# A helical minibinder for a Hydrogenimonas nucleotidyltransferase

The starting design is a 79-residue minibinder that lays its second and third helices against the target, a nucleotidyltransferase family protein from Hydrogenimonas.

Target sequence: MAYLKSIKPDLKKKGIVTIALFGSYAKGDTSVYSDIDIAIKKEREFLKRFSPYDYFSTLNALRNDLVRHFHRPVDIFDLDSASPIKNIIEKEMIDA

Starting design: PSEREKFLRELRELEEEFRDIPEDDEPEEWFAEANRVYSKLQKLQERNEDDPEFLREAKRFEDKMFEKFERVHERLRQQ

Modelled complex:
Amino acid sequence: MAYLKSIKPDLKKKGIVTIALFGSYAKGDTSVYSDIDIAIKKEREFLKRFSPYDYFSTLNALRNDLVRHFHRPVDIFDLDSASPIKNIIEKEMIDA
Amino acid sequence: PSEREKFLRELRELEEEFRDIPEDDEPEEWFAEANRVYSKLQKLQERNEDDPEFLREAKRFEDKMFEKFERVHERLRQQ
Repeated sequence: MAYLKSIKPDLKKKGIVTIALFGSYAKGDTSVYSDIDIAIKKEREFLKRFSPYDYFSTLNALRNDLVRHFHRPVDIFDLDSASPIKNIIEKEMIDA
Repeated sequence: PSEREKFLRELRELEEEFRDIPEDDEPEEWFAEANRVYSKLQKLQERNEDDPEFLREAKRFEDKMFEKFERVHERLRQQ
């Protein structure tokens, strides 16, 4: 959690306004896991200010940074999705 | 099944998943779903990083994904 809070200002400059932990790590399970589950949300009208290249580059850099820091695979889920899974994630996630 | 058959099956499944993303969604939502597929493609590439043929096949799909990303983004600009 502390690391996620520390990078949040830089993410906001790149148009990412929410970063949260969900899944097994948000539930406090201390067992070894295959993935760390991260949820993000974009600023309003993100694609009017940022290109598709900016979007995927930013998420890829974030993923790689978190993998380097935590030494575990990381999955990033965009909460702007219309998927019903979004509602489940929002109930269990921990905002940084 | 051979490693080639498993790889091609996984790649085809991703291609189908990408094709099935509803295009009538708002662009912001469409790109969120596209990110899910792209992330799976990156994992497939990582599992096969030592095989140039598989990386070439995955790259070809990746290039097609980015062509689509630009078309969807252009639709937003025209609104």

Every structure and outcome here is computed, and none is a laboratory measurement.

Binder residues F31, Y38, F66, F69, H73 and L76 cover a hydrophobic patch formed by target L47, P52 and F56. Helix 2 also meets the target's D80–A82 loop near one end and its N60 and R63 toward the other. Each round makes substitutions in the incumbent, the best design so far, and is judged against it. Below, target residues are always identified as such, and all others are the binder's.

## Helix 2 on the hydrophobic patch

Problem 1. Does Y38F improve or worsen binding?

Solution. It worsens predicted binding. Both rings pack against target F56, so the local contacts do not explain the drop, although E28 stops packing against target K42. The starting design remains the incumbent.

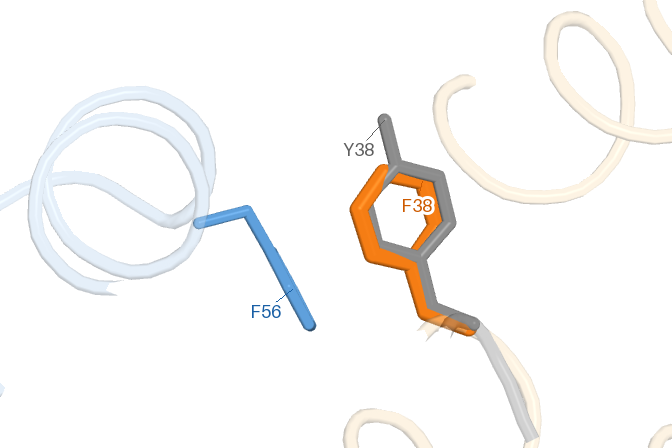
Y38F beside target F56, with the old side chain gray, the new one orange and target residues blue. Only one of the repeated predictions is pictured each time, with dashes for its possible hydrogen bonds; some don't hold up in repeat predictions, and the text doesn't count them.

Problem 2. How would you characterise the effect of D25L, F31L and Y38I together?

Solution. Predicted binding is essentially unchanged, so the incumbent stays. D25 only grazes target A82, and L25 makes no lasting contact. L31 keeps the phenylalanine's contacts with target L47, P52 and F56 and adds target Y55, while I38 still meets target F56. In this combination, sizeable aliphatic side chains seem able to replace both rings.

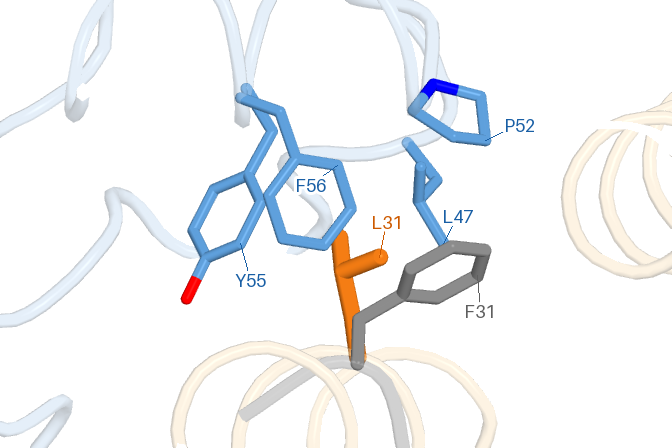
F31L with target L47, P52, Y55 and F56.

Problem 3. Does the F31V variant bind more tightly or more loosely than the incumbent?

Solution. More loosely, by prediction, and it is set aside. F31 spans target L47, P52 and F56, whereas the variant has no dependable pose. Valine is shorter than phenylalanine or leucine and probably cannot reach across the patch.

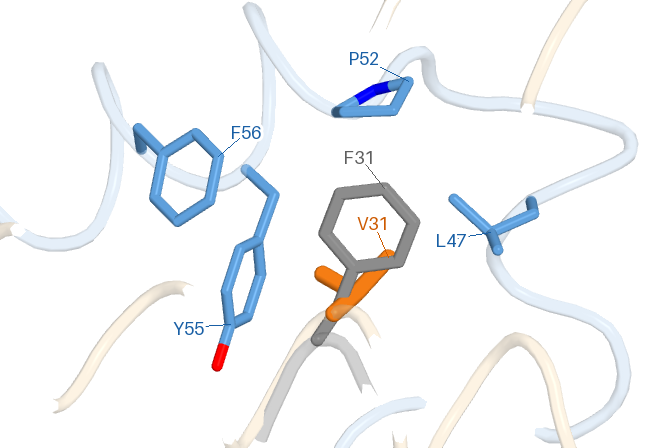
F31V with target L47, P52, Y55 and F56.

## The target's S81 loop and the binder's helix 3

Problem 4. Is P27G with E33K a good idea or a bad one?

Solution. A bad one: predicted affinity falls steeply, and the pair is dropped. P27 brushes target L47 and E33 hydrogen-bonds to target S81, but the variant cannot be placed with confidence. Glycine may loosen helix 2, and lysine cannot accept a hydrogen bond as glutamate does. Either could be responsible.

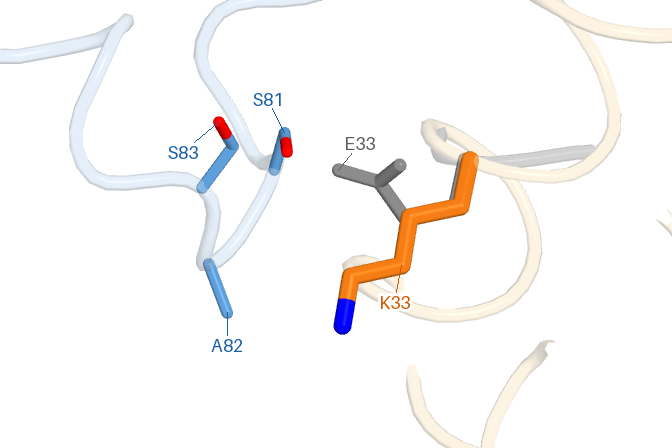
E33K near target S81, A82 and S83, with the variant laid onto the earlier design's pose.

Problem 5. With K43Q and F69I, does the binder hold on less or more avidly?

Solution. Far less avidly in the prediction, with no reliable pose, so neither is kept. Glutamine lacks the charge behind K43's salt bridges to target D35 and D75. Isoleucine removes the flat ring that F69 sets against target P52 and F56. The two effects cannot be separated.

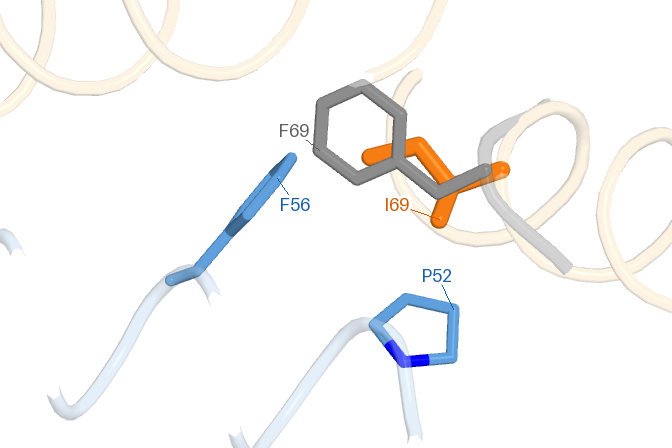
F69I with target P52 and F56.

Problem 6. Would ordering H73L give a better binder?

Solution. No, a much worse one is predicted, and H73 stays. The histidine packs against target L47 and P52 and hydrogen-bonds to the backbone of that leucine; the variant's placement is uncertain. A leucine side chain cannot make this bond, which suggests the position needs more than hydrophobic bulk.

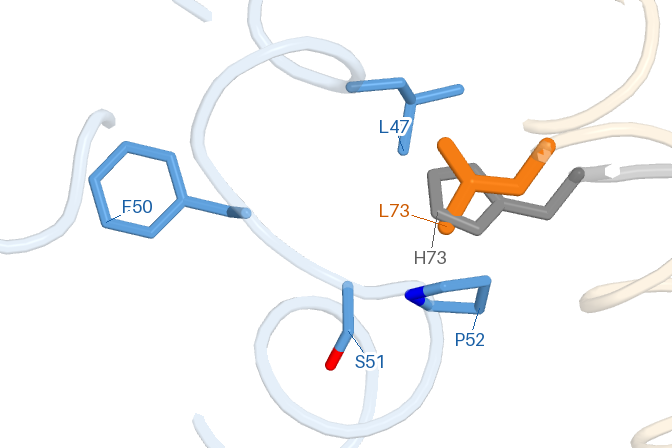
H73L with target L47, F50, S51 and P52.

Problem 7. Do E29D and A32L together improve or worsen binding?

Solution. They worsen predicted binding greatly and are discarded. E29 only skims the target's D80–A82 loop, while A32 nestles against target D78, D80 and S81. No convincing pose emerges for the variant. Leucine may be too large for the alanine's space, though E29D could contribute.

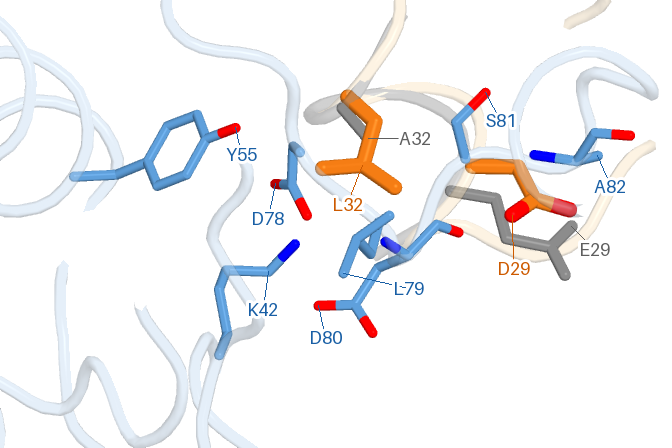
A32L and E29D near target K42, Y55 and D78–A82, with the variant laid onto the earlier design's pose.

Problem 8. How would you characterise the effect of E33D?

Solution. Predicted binding improves, and this variant becomes the incumbent. Both acids hydrogen-bond to target S81, so the contacts alone do not account for the gain. Aspartate is one carbon shorter and may hold the same bond with less flexibility to give up.

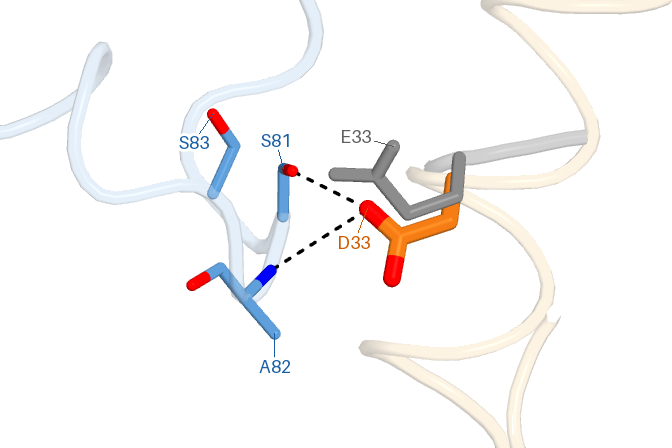
E33D with target S81, A82 and S83.

## The polar rim and the aromatic core

Problem 9. Does the E46P variant bind more tightly or more loosely?

Solution. More loosely, as modelled, so E46 stays. Its salt bridge to target R63 disappears, and proline makes no stable contact in its place. Q42 also loses its hydrogen bond to target N60. Proline lacks the backbone NH that a helix relies on, so it may distort this stretch as well as remove the charge.

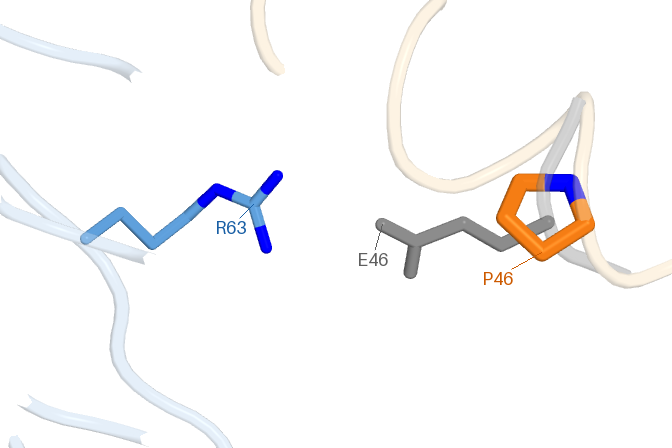
E46P beside target R63.

Problem 10. Is A32R with F69W a good idea or a bad one?

Solution. A bad one: expected affinity drops sharply, no pose is trustworthy, and the incumbent stands. Both substitutions enlarge residues that already touch the target, A32 at its D78, D80 and S81, and F69 at its P52 and F56. Arginine might seem suited to those aspartates, but crowding at either position could outweigh any attraction.

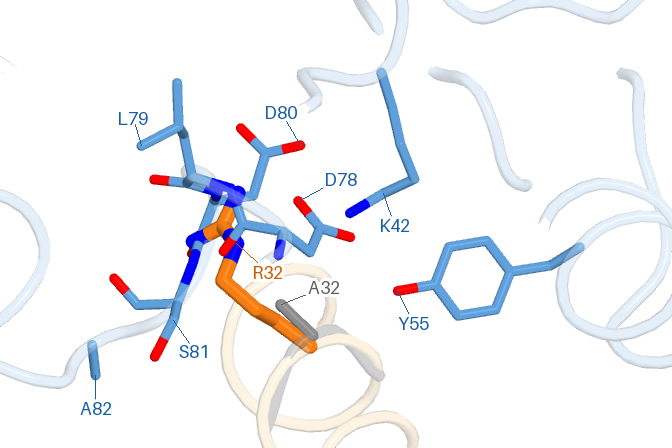
A32R near target K42, Y55 and D78–A82, with the variant laid onto the earlier design's pose.

Problem 11. With E28R, F31Q and Y38F, does the binder hold on less or more avidly?

Solution. Less avidly, by prediction, and the set is rejected. Position 28 trades a salt bridge with target K42 for one with target D80, and its hydrogen bonds to the target's backbone shift from F46 and L47 to K42, E43 and R44. Q31 packs against target K42 and Y55, abandoning the patch that F31 covers. F38 still meets target F56, and Q42 and F66 gain packing against target N60 and Y53, respectively. Lost hydrophobic cover is a plausible cause, but Y38F is also unfavorable alone.

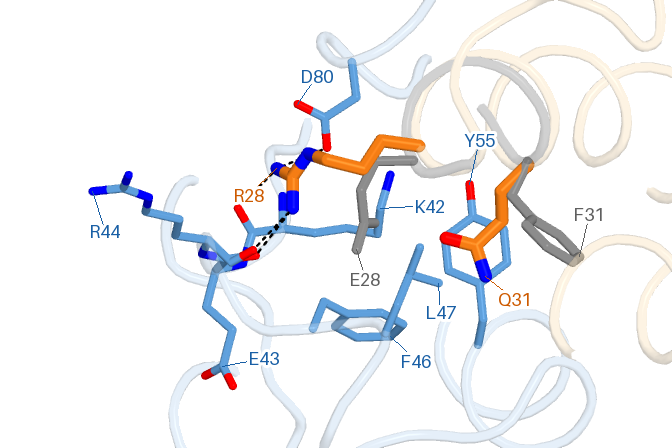
E28R and F31Q with target K42, E43, R44, F46, L47, Y55 and D80.

Problem 12. Would ordering E46Q, F69Y and H73E together give a better binder?

Solution. No, the prediction is far worse, with no credible pose, and none is kept. Glutamine gives up the salt bridge to target R63, and tyrosine brings a hydroxyl toward target P52 and F56. Glutamate is poorly suited to replace histidine as a donor to the backbone of target L47. All three may contribute.

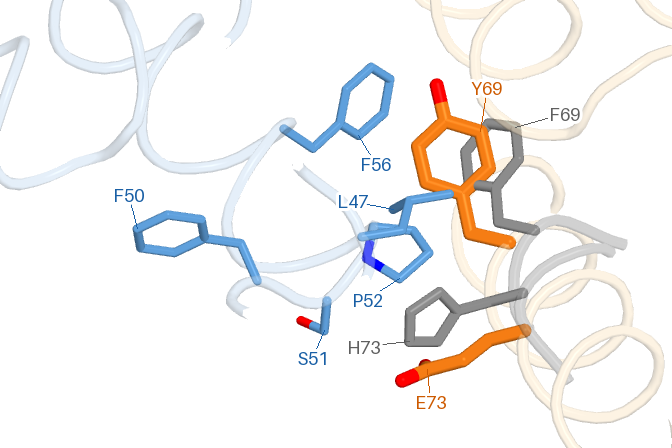
H73E and F69Y with target L47, F50, S51, P52 and F56.

## Along helix 2

Problem 13. Do E29V and K43R together improve or worsen binding?

Solution. They improve predicted binding, and both enter the incumbent. V29 packs against target A82 as E29 does, but without a negative charge near the target's acidic D80. R43 gives up the lysine's salt bridge to target D75 and lies against target R63. Arginines can stack despite their like charges, although neither substitution can be credited separately.

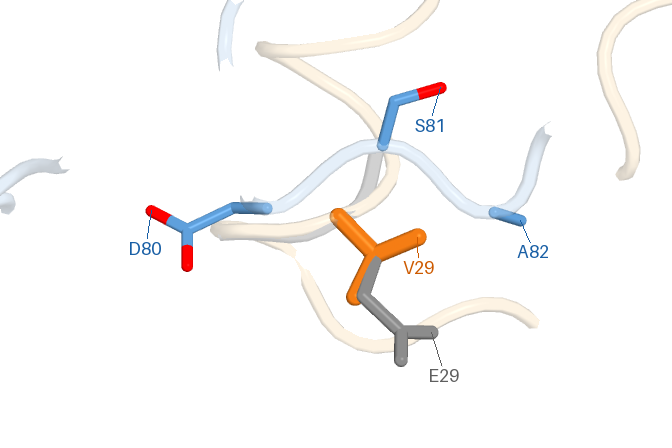
E29V with target D80, S81 and A82.

Problem 14. How would you characterise the effect of D33V with A34W?

Solution. Predicted binding is severely impaired, the pose is unresolved, and the pair is dropped. In the incumbent, D33 hydrogen-bonds to target S81 and the backbone of target A82, which a valine side chain cannot do. A34 hardly reaches target F56, but tryptophan could crowd the interface or the binder's own helices.

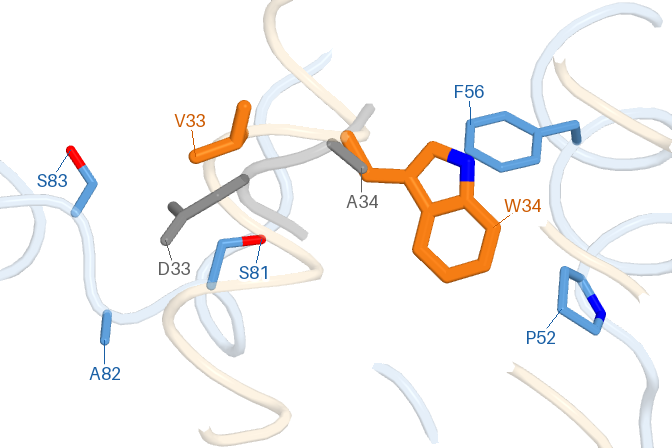
D33V and A34W with target P52, F56, S81, A82 and S83.

## The edges of the patch

Problem 15. Does the variant with P27A and R77L bind more tightly or more loosely?

Solution. More tightly, as modelled, and it becomes the incumbent. A27 brushes target L47 just as proline does. R77 has no persistent contact, whereas L77 lightly touches target L47 and K48. Elsewhere, F31 gains packing against target Y55, and R36 against target F77. Removing a positive charge near the target's lysine may help, as may alanine's preference for helices.

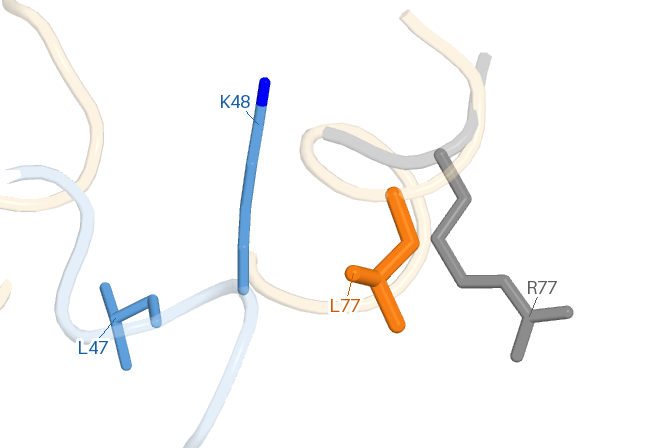
R77L with target L47 and K48.

Problem 16. Is E28D with L76Y a good idea or a bad one?

Solution. A good one: predicted affinity rises, and both are carried forward. D28 keeps a backbone hydrogen bond to target K42 and stays near the like-charged target D80. It loses the salt bridge to that lysine, its packing, and its bonds to the backbone of target F46 and L47. F31 also loses contact with target Y55. However, Y76 extends the leucine's packing from target L47 to target K48, so its broad ring may outweigh these losses.

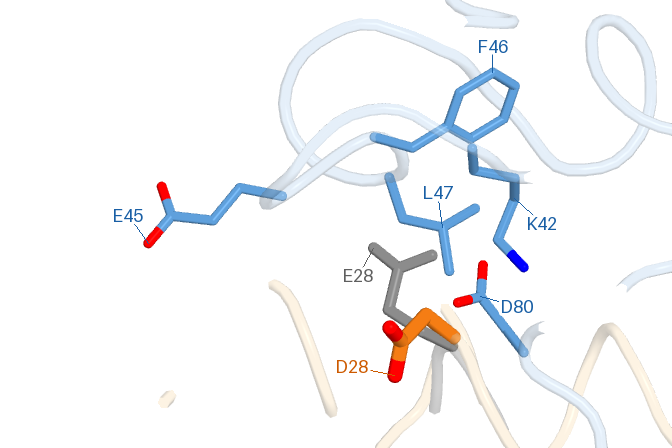
E28D with target K42, E45, F46, L47 and D80.

Problem 17. With P1S, K68V and E70N, does the binder hold on less or more avidly?

Solution. More avidly in the prediction, and all three are kept. Positions 1 and 68 make no sustained target contact before or after, while N70 newly grazes target P52. F31 regains its packing against target Y55 and adds a backbone hydrogen bond to it. The benefit may be indirect, and the contacts do not show which substitution supplies it.

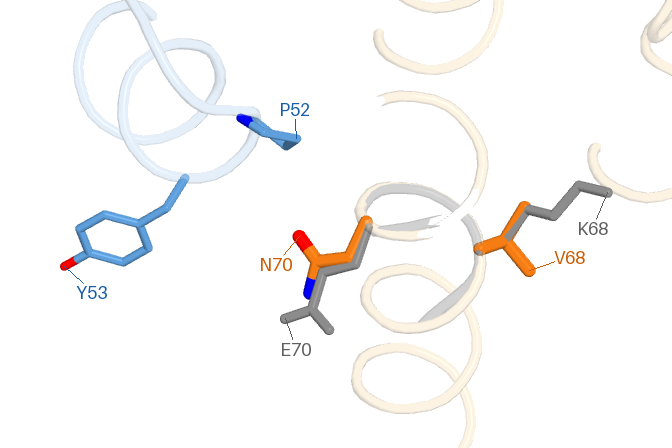
E70N and K68V with target P52 and Y53.

## The whole interface

The best design overall comes from round 17 and carries P1S, P27A, E28D, E29V, E33D, K43R, K68V, E70N, L76Y and R77L. It is predicted to bind far better than the starting design, with a confidently modelled interface.

Final design: SSEREKFLRELRELEEEFRDIPEDDEADVWFADANRVYSKLQRLQERNEDDPEFLREAKRFEDKMFEVFNRVHERYLQQ

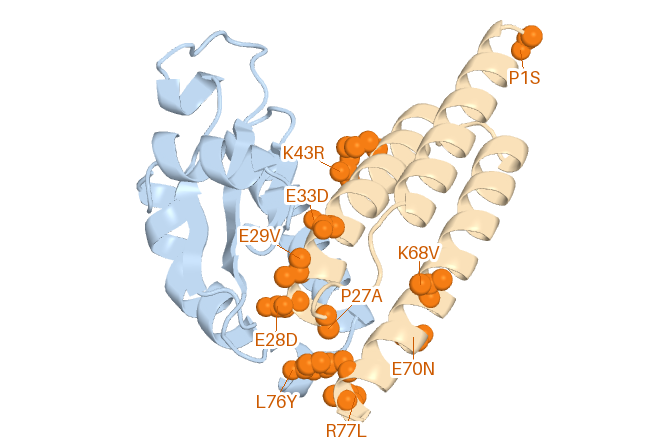
The final complex, with the target pale blue, the binder pale orange and side chains that differ from the start as orange spheres.

The predictions favor hydrophobic cover over target L47, P52, Y55 and F56, supplied by F31, Y38, F66 and F69. Position 31 appears to need a long nonpolar side chain: leucine is tolerated in combination, but valine falls short. Tyrosine beats phenylalanine at 38, and every variant replacing F69 fares badly, though each carries other changes. H73 supplies both packing and a hydrogen bond to the target's backbone, and Y76 extends the cover to target K48.

At the target's S81 loop, the predictions favor a small residue at 32 and an acid at 33, preferably aspartate, with V29 alongside. Farther along helix 2, they favor keeping Q42 against target N60 and E46 paired with target R63. They argue against proline at 46, against replacing H73 and, less certainly because the substitutions come in groups, against bulk at 32 or 34 and a polar residue at 31.